Engineer: The target is a methylated-DNA--[protein]-cysteine S-methyltransferase from Chitinibacteraceae, or possibly one domain of it: MKMNLPFGAIEVIASENALVRLDFLSGQVVETAPANALLRETQQQLFAYAQNAKFQFDLPLRLDGTVHQLKVWHAIADIPVGATRRYLDIAQQIQSSPRAVGGACGRNPLPIVIPCHRIVAAHGLGGFNANRNGVDWMPIKRWLLAHEGIISKSEL

The starting design is a 65-residue minibinder: MARRRPRAFIILSEDSLIEFAEEYGVEEALRFLRLLRRRGGKNRRSEREYRRLLRLIRRFERRRR

Computed backbone of the complex, before any changes:
């Protein structure tokens, strides 16, 4: 399922009635109709989040990854809207390193819903090693943080 | 105040659960599975997936004894 959001376009992929991947796309796309009820619900919830940053997703996520990746993604999933954590904070929580946490963030299969944009560095927004398919995630991270009231809109 | 806090809930793949148990042992895998269960709250599907995965890890444990 492809859809346009205020920051850009995305594709959402489901398998076995759970979300498995959300990809950022370049530019705007011709939207595709959701193929099933889960994808229709996902589209509705993503639109609701775009209208109100405080919307809380209620979606099944199927995660597959290394033990370290799973620990990082689980810890990220608990960061509330309007809050941030530092890479060091997550690293200490799961007995890892900030560099390893950053790597797992960049491999987040379901950004937005698993809110890796809420992890920042000590001295700013931090590096976002998420150059997947040639799409720069930093403008998207800034948009999400501004939408959630963490940074001002003038910083976009 | 709200009766319910809808949250995205996490379904661990069967392969990832088994790899977790092989790498860190069954008890650590069960601890992680219980963390995911708590995240699912009262969601009926989250509870069914938890019970399914619990049966899987228990069968894995029995075969290794």
């Amino acid at each position: 399922m492809k859809m346009n959001l205020p920051f850009g376009a995305i594709e959402v992929i489901a398998s076995e009635n759970a979300l498995v991947r959300l990809d950022f796309l370049s530019g705007q796309v011709v939207e595709t109709a959701p193929a099933n009820a889960l994808l229709r619900e996902t589209q509705q919830q993503l639109f609701a989040y775009a209208q109100n940053a405080k919307f809380q997703f209620d979606l099944p996520l199927r995660l597959d990854g290394t033990v370290h990746q799973l620990k990082v993604w689980h810890a990220i999933a608990d960061i509330p809207v309007g809050a941030t954590r530092r890479y060091l904070d997550i690293a200490q929580q799961i007995q890892s390193s900030p560099r390893a946490v950053g790597g797992a963030c960049g491999r987040n299969p379901l950004p937005i819903v698993i809110p890796c944009h809420r992890i920042v560095a000590a001295h700013g927004l931090g590096g976002f090693n998420a150059n997947r398919n040639g799409v720069d995630w930093m403008p998207i991270k800034r948009w999400l943080l501004a939408h959630e009231g963490i940074i001002s809109k003038s910083e976009l | 105040m709200a009766r319910r806090r809808p949250r995205a809930f996490i379904i661990l793949s069967e392969d990832s659960l088994i790899e977790f148990a092989e790498e860190y042992g069954v008890e650590e895998a069960l601890r992680f599975l219980r963390l995911l269960r708590r995240r699912g709250g009262k969601n009926r599907r989250s509870e069914r997936e938890y019970r399914r995965l619990l049966r899987l890890i228990r069968r894995f444990e029995r075969r290794r004894r």

Where does it sit?

Analyst: The binder's strand pairs with the target's backbone along Leu59, Leu61 and Leu63. Its first two helices meet a target helix bearing Val67, Leu70, His74 and Asp78, while its third lies near the target's Asn17 and Arg62. The structures and binding effects here may be believable, but all are computed and none measured.

Engineer: What does Arg52Trp do, in the binder's third helix?

Analyst: Predicted affinity falls sharply. Arg52 sits near the target's Arg62, so removing a like charge looks attractive, yet the variant has no reliable docked position. A bulky aromatic ring may fit poorly here, though the contacts do not establish why.

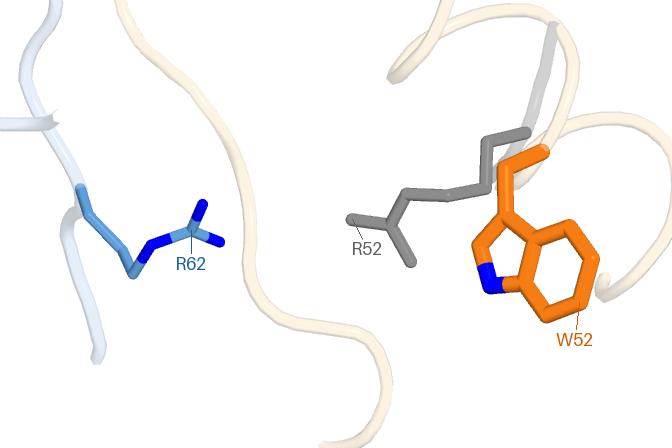
Arg52Trp is shown near the target's Arg62, with the old side chain gray, the new one orange and target residues blue. The close-ups each come from a single predicted structure, whose polar contacts are dashed; the text goes by what most predictions agree on, which may be fewer bonds.

Engineer: And Leu36Glu, in the second helix?

Analyst: It underperforms the starting design in silico. Leu36 rests against the target's His74, and with glutamate the binding mode becomes uncertain. The likely cost is placing a charge where a hydrophobic side chain covers the histidine ring.

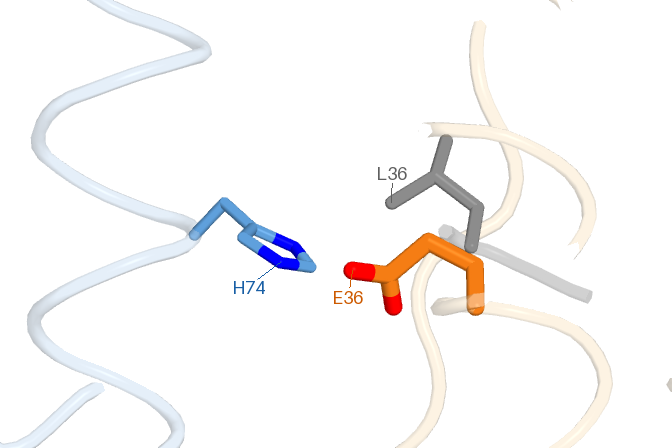
Leu36Glu is shown with the target's His74.

Engineer: What about Leu12Pro in the strand, together with Tyr24Leu in the first helix?

Analyst: Predicted affinity rises, making this the running best. Leu12 lies against the target's Leu70, whereas proline only grazes Leu63 and Leu70. Leu24 keeps the tyrosine's contact with the target's Val67. Elsewhere, binder Glu49 gains a salt bridge to the target's Arg62 and binder Arg45 moves from that like charge toward Pro60, although Ile11 loses its side-chain contact with Arg62. Better charge pairing may help, but this variant cannot separate the substitutions.

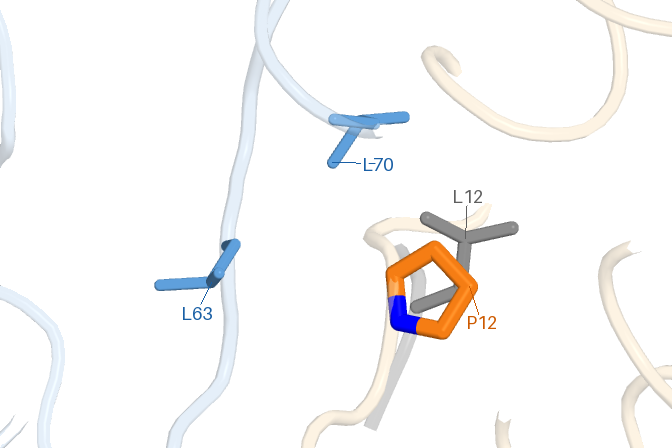
Leu12Pro is shown with the target's Leu63 and Leu70.

Engineer: How does Ile11His with Glu49Asp fare?

Analyst: It underperforms by a wide margin in silico, with no dependable placement on the target. Binder Ile11 makes backbone hydrogen bonds to the target's Leu61 and Leu63, and histidine may support that strand less well. Aspartate, shorter than glutamate, may struggle to reach the target's Arg62. Either could be responsible.

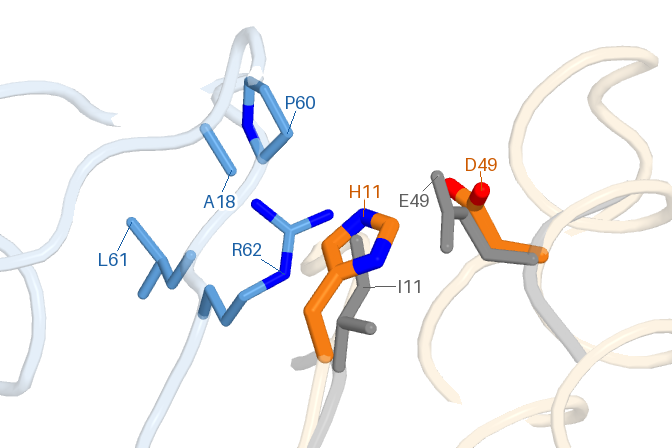
Ile11His and Glu49Asp are laid onto the earlier design's pose, beside the target's Ala18, Pro60, Leu61 and Arg62.

Engineer: What happens with Ala8Leu, in the strand?

Analyst: Predicted affinity holds about level, so alanine stays. Leucine keeps the contact with the target's Leu61 and adds packing against Phe57 and Val113, but the backbone hydrogen bond to Phe57 disappears. Binder Arg7 gains one to the target's Leu59, while Arg45 leaves Pro60. There seems to be room for a larger hydrophobic group, with gains and losses cancelling.

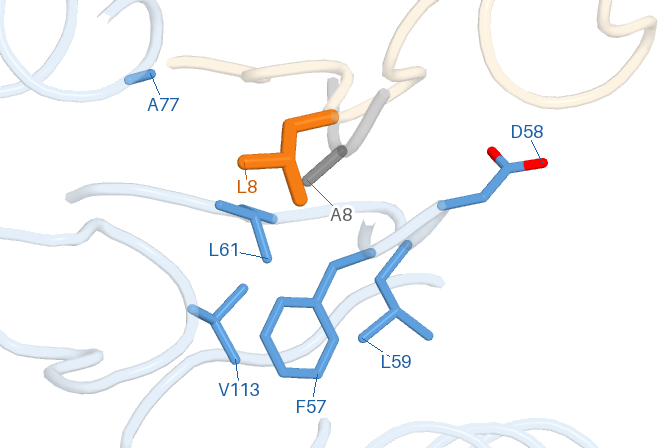
Ala8Leu is shown with target residues including Phe57, Leu61 and Val113.

Engineer: And Ile11Val?

Analyst: Predicted affinity drops steeply. Valine retains the backbone hydrogen bonds to the target's Leu61 and Leu63, so the contacts leave this unexplained. Both residues are beta-branched and suit strands; isoleucine's extra carbon may matter for packing within the binder.

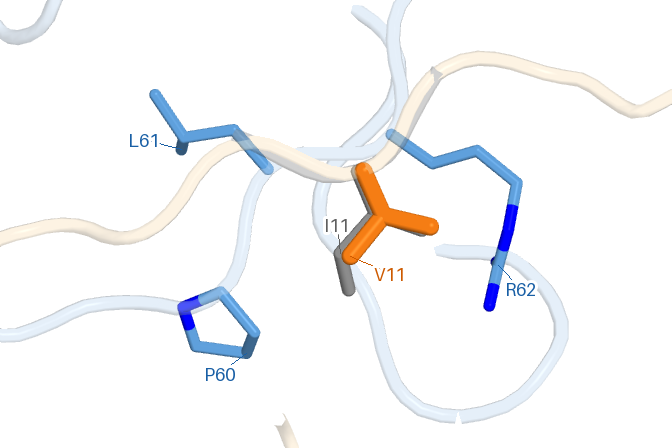
Ile11Val is shown with the target's Pro60, Leu61 and Arg62.

Engineer: What comes of combining Ile10Phe, Ser16Gln and Leu36Asp?

Analyst: The variant heavily underperforms in silico, and its docking is uncertain. In the running best, Ile10 fits against the target's Leu63 and His74, Ser16 hydrogen-bonds to Asp64 and the Gly65 backbone, and Leu36 covers His74. The ring and the longer glutamine could each crowd their sites, and aspartate echoes the earlier acid at position 36. No single substitution can take the blame.

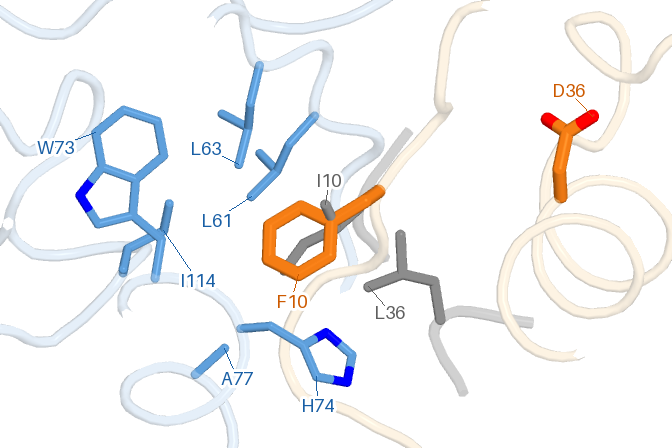
Ile10Phe and Leu36Asp are shown with target residues including Leu63, Trp73 and His74.

Engineer: What about Ser13Thr, in the loop after the strand?

Analyst: It outperforms the running best in silico and replaces it. Threonine preserves serine's backbone pairing with the target's Leu63, along with its hydrogen bond and packing with Asp64. It also packs against the target's Arg62. The added methyl group plausibly supplies extra contact without sacrificing the hydroxyl.

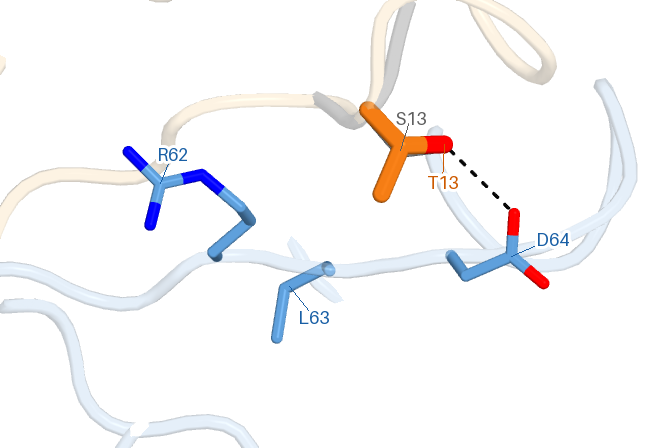
Ser13Thr is shown with the target's Arg62, Leu63 and Asp64.

Engineer: And Pro12Leu, restoring the original residue?

Analyst: Predicted affinity falls. Leucine regains firm contact with the target's Leu70, and binder Phe20 and Leu35 pick up contacts on the same helix. However, binder Glu49 loses its salt bridge to Arg62, Arg45 leaves the target's Pro60, and Phe32 leaves Lys71. This isolates a benefit from proline, which may shape the end of the strand so that other residues line up.

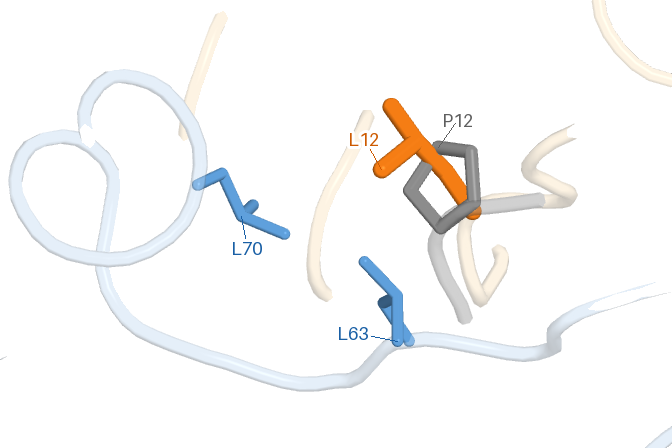
Pro12Leu is shown with the target's Leu63 and Leu70.

Engineer: How about Ala8Val and Phe9Leu in the strand, plus Phe60Trp in the third helix?

Analyst: Predicted affinity rises, and all three carry forward in the running best. Val8 packs against the target's Phe57, Leu61 and Val113, giving up alanine's hydrogen bond to Phe57. Leu9 keeps the backbone pairing and the contact with the target's Pro60, but no longer packs against Leu59. Binder position 60 has no lasting target contact before or after. Binder Arg7 trades its salt bridge with Asp78 for a backbone bond to Leu59, and Arg39 shifts from the target's Ala77 to His74. Valine's hydrophobic fit may help, but leucine made similar contacts without a gain, so the credit stays with the combination.

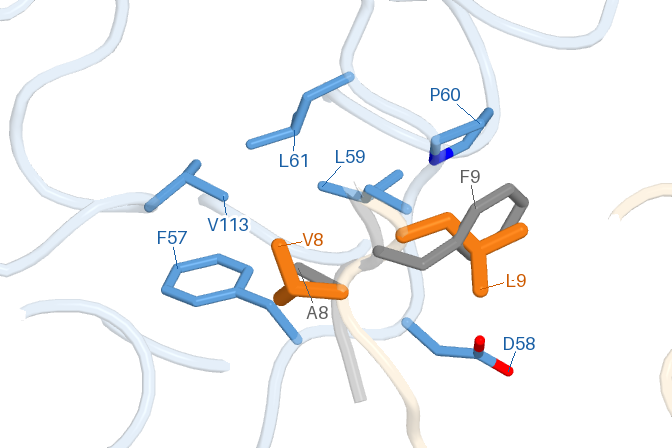
Ala8Val and Phe9Leu are shown with target residues including Phe57, Pro60, Leu61 and Val113.

Engineer: What does Ala2Ser with Ile10Leu do?

Analyst: Predicted affinity is essentially unchanged, and neither is kept. Position 2, in the binder's opening loop, stays clear of the target. Ile10 now rests only on the target's Leu63, while leucine also reaches Leu61 and His74. Binder Ile11, which has regained contact with Arg62 in the running best, loses it, and Arg45 stops packing against the target's Asn17. Those losses may offset the gain.

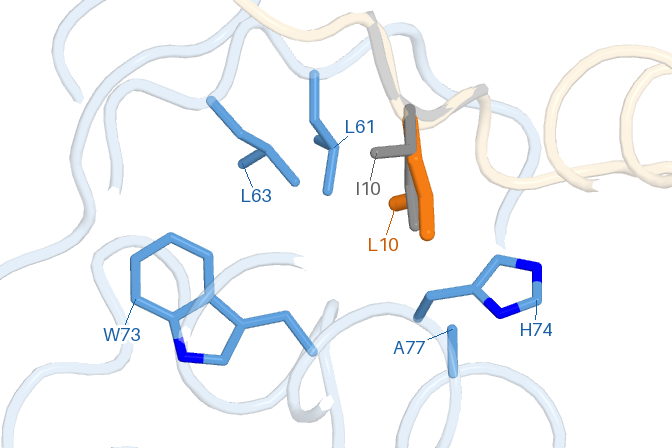
Ile10Leu is shown with target residues including Leu61, Leu63 and His74.

Engineer: And Ile10Leu paired with Ile11Thr?

Analyst: That pair underperforms severely in silico. Leu10 spreads across the target's Leu63, His74, Ala77 and Ile114. Thr11 keeps the strand pairing but loses the packing against Arg62, and binder Thr13 loses its hydrogen bond to Asp64. Extra contact at position 10 apparently cannot compensate for disturbance farther along the strand.

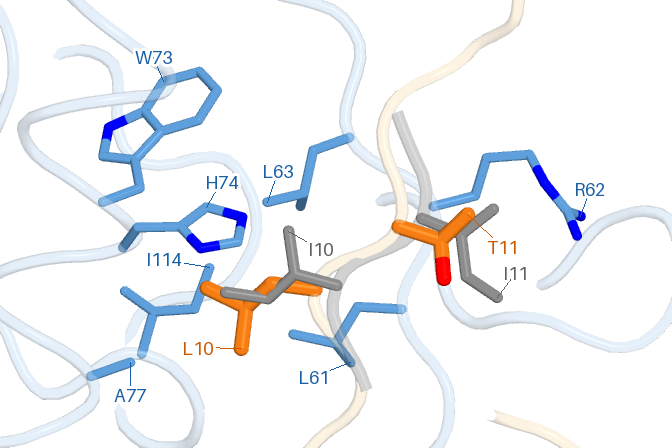
Ile10Leu and Ile11Thr are shown with target residues including Arg62, Leu63, His74 and Ile114.

Engineer: What does Ile11Thr do alone?

Analyst: Predicted affinity falls, though less than with the pair. Threonine keeps the backbone pairing and adds a hydrogen bond to the backbone of the target's Leu61, but again loses the packing against Arg62. Taken with valine, this suggests that beta-branching is insufficient and that isoleucine's hydrophobic bulk matters.

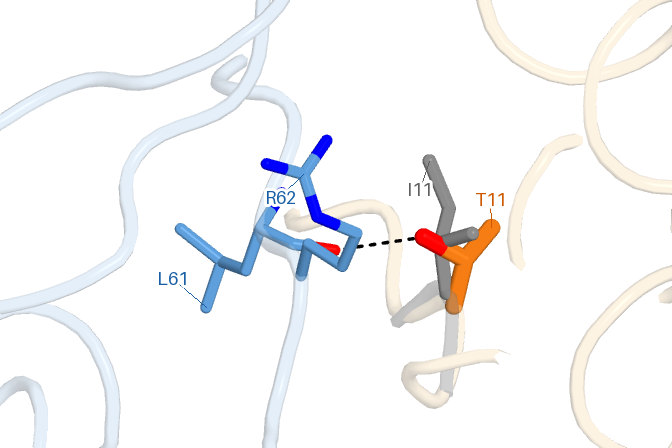
Ile11Thr is shown with the target's Leu61 and Arg62.

Engineer: What about Pro6Leu in the opening loop, with Phe20Tyr in the first helix?

Analyst: The variant underperforms in silico. Pro6 touches the target's Asp58, whereas leucine lies against Asp78. Tyr20 keeps phenylalanine's contact with Val67. Binder Arg7 loses its backbone bond to the target's Leu59, Val8 leaves Val113, and Phe32 leaves Lys71. A looser loop could unsettle the start of the strand, but the tyrosine's hydroxyl may also contribute.

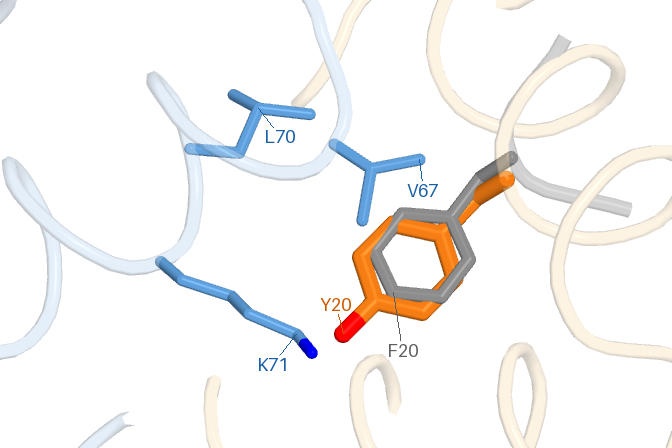
Phe20Tyr is shown with the target's Val67, Leu70 and Lys71.

Engineer: And Ser16His with Arg45Met?

Analyst: Predicted affinity plunges, and no trustworthy complex emerges. Binder Ser16 bonds to the target's Asp64 and Gly65, where a histidine ring may be too large. Methionine removes a like charge near Arg62, but cannot reproduce the side-chain hydrogen bonding of Arg45, which engages the backbone of the target's Asn17. Their separate effects are unknown.

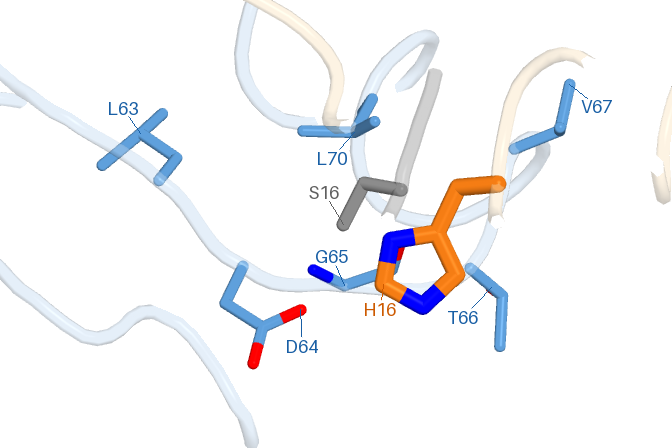
Ser16His is shown with target residues including Asp64, Gly65 and Val67.

Engineer: How does Ile10Leu fare by itself?

Analyst: It performs on a par with the running best in silico, so isoleucine stays. Leucine again adds the target's Leu61 and His74 to the Leu63 contact, while binder Ile11 loses its packing against Arg62 and Thr13 its hydrogen bond to Asp64. The substitution appears to redistribute contact along the strand without net benefit.

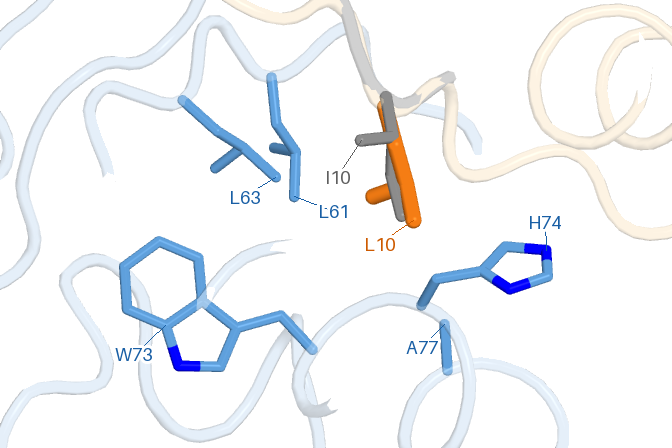
Ile10Leu is shown with target residues including Leu61, Leu63 and His74.

Engineer: Which design comes out best overall?

Analyst: The one carrying Ala8Val, Phe9Leu, Leu12Pro, Ser13Thr, Tyr24Leu and Phe60Trp. It far outperforms the start in silico, with a confidently predicted interface.

Its sequence is: MARRRPRVLIIPTEDSLIEFAEELGVEEALRFLRLLRRRGGKNRRSEREYRRLLRLIRRWERRRR

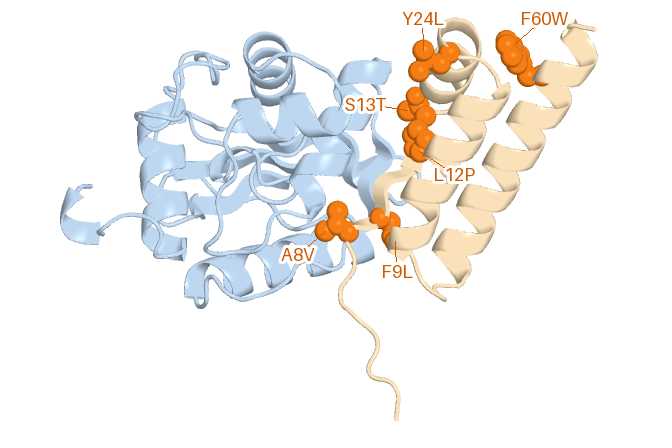
The whole final complex is shown with the target pale blue, the binder pale orange and side chains that differ from the start as orange spheres.

Engineer: So what does this target want from a binder?

Analyst: The predictions favor a strand paired with the target's Leu59, Leu61 and Leu63, carrying hydrophobic side chains at binder positions 8 to 11. Position 10 accepts isoleucine or leucine, while position 11 prefers isoleucine over valine or threonine. Proline at 12 and threonine at 13 suit the strand's end, and a small Ser16 sits against the target's Asp64 and Gly65.

On the target's helix, the favored design places Phe20 and Leu24 against Val67, and Phe32 and Leu36 against His74. Binder Arg39 and Glu49 pair with the target's Asp78 and Arg62, and Arg45 engages Asn17.

The predictions argue against an acid at binder position 36, tryptophan at 52 and a smaller residue at 11. Enlarging Ser16 also looks risky, though that appears only in combinations. Above all, they favor added packing that leaves the neighboring hydrogen bonds and salt bridges intact.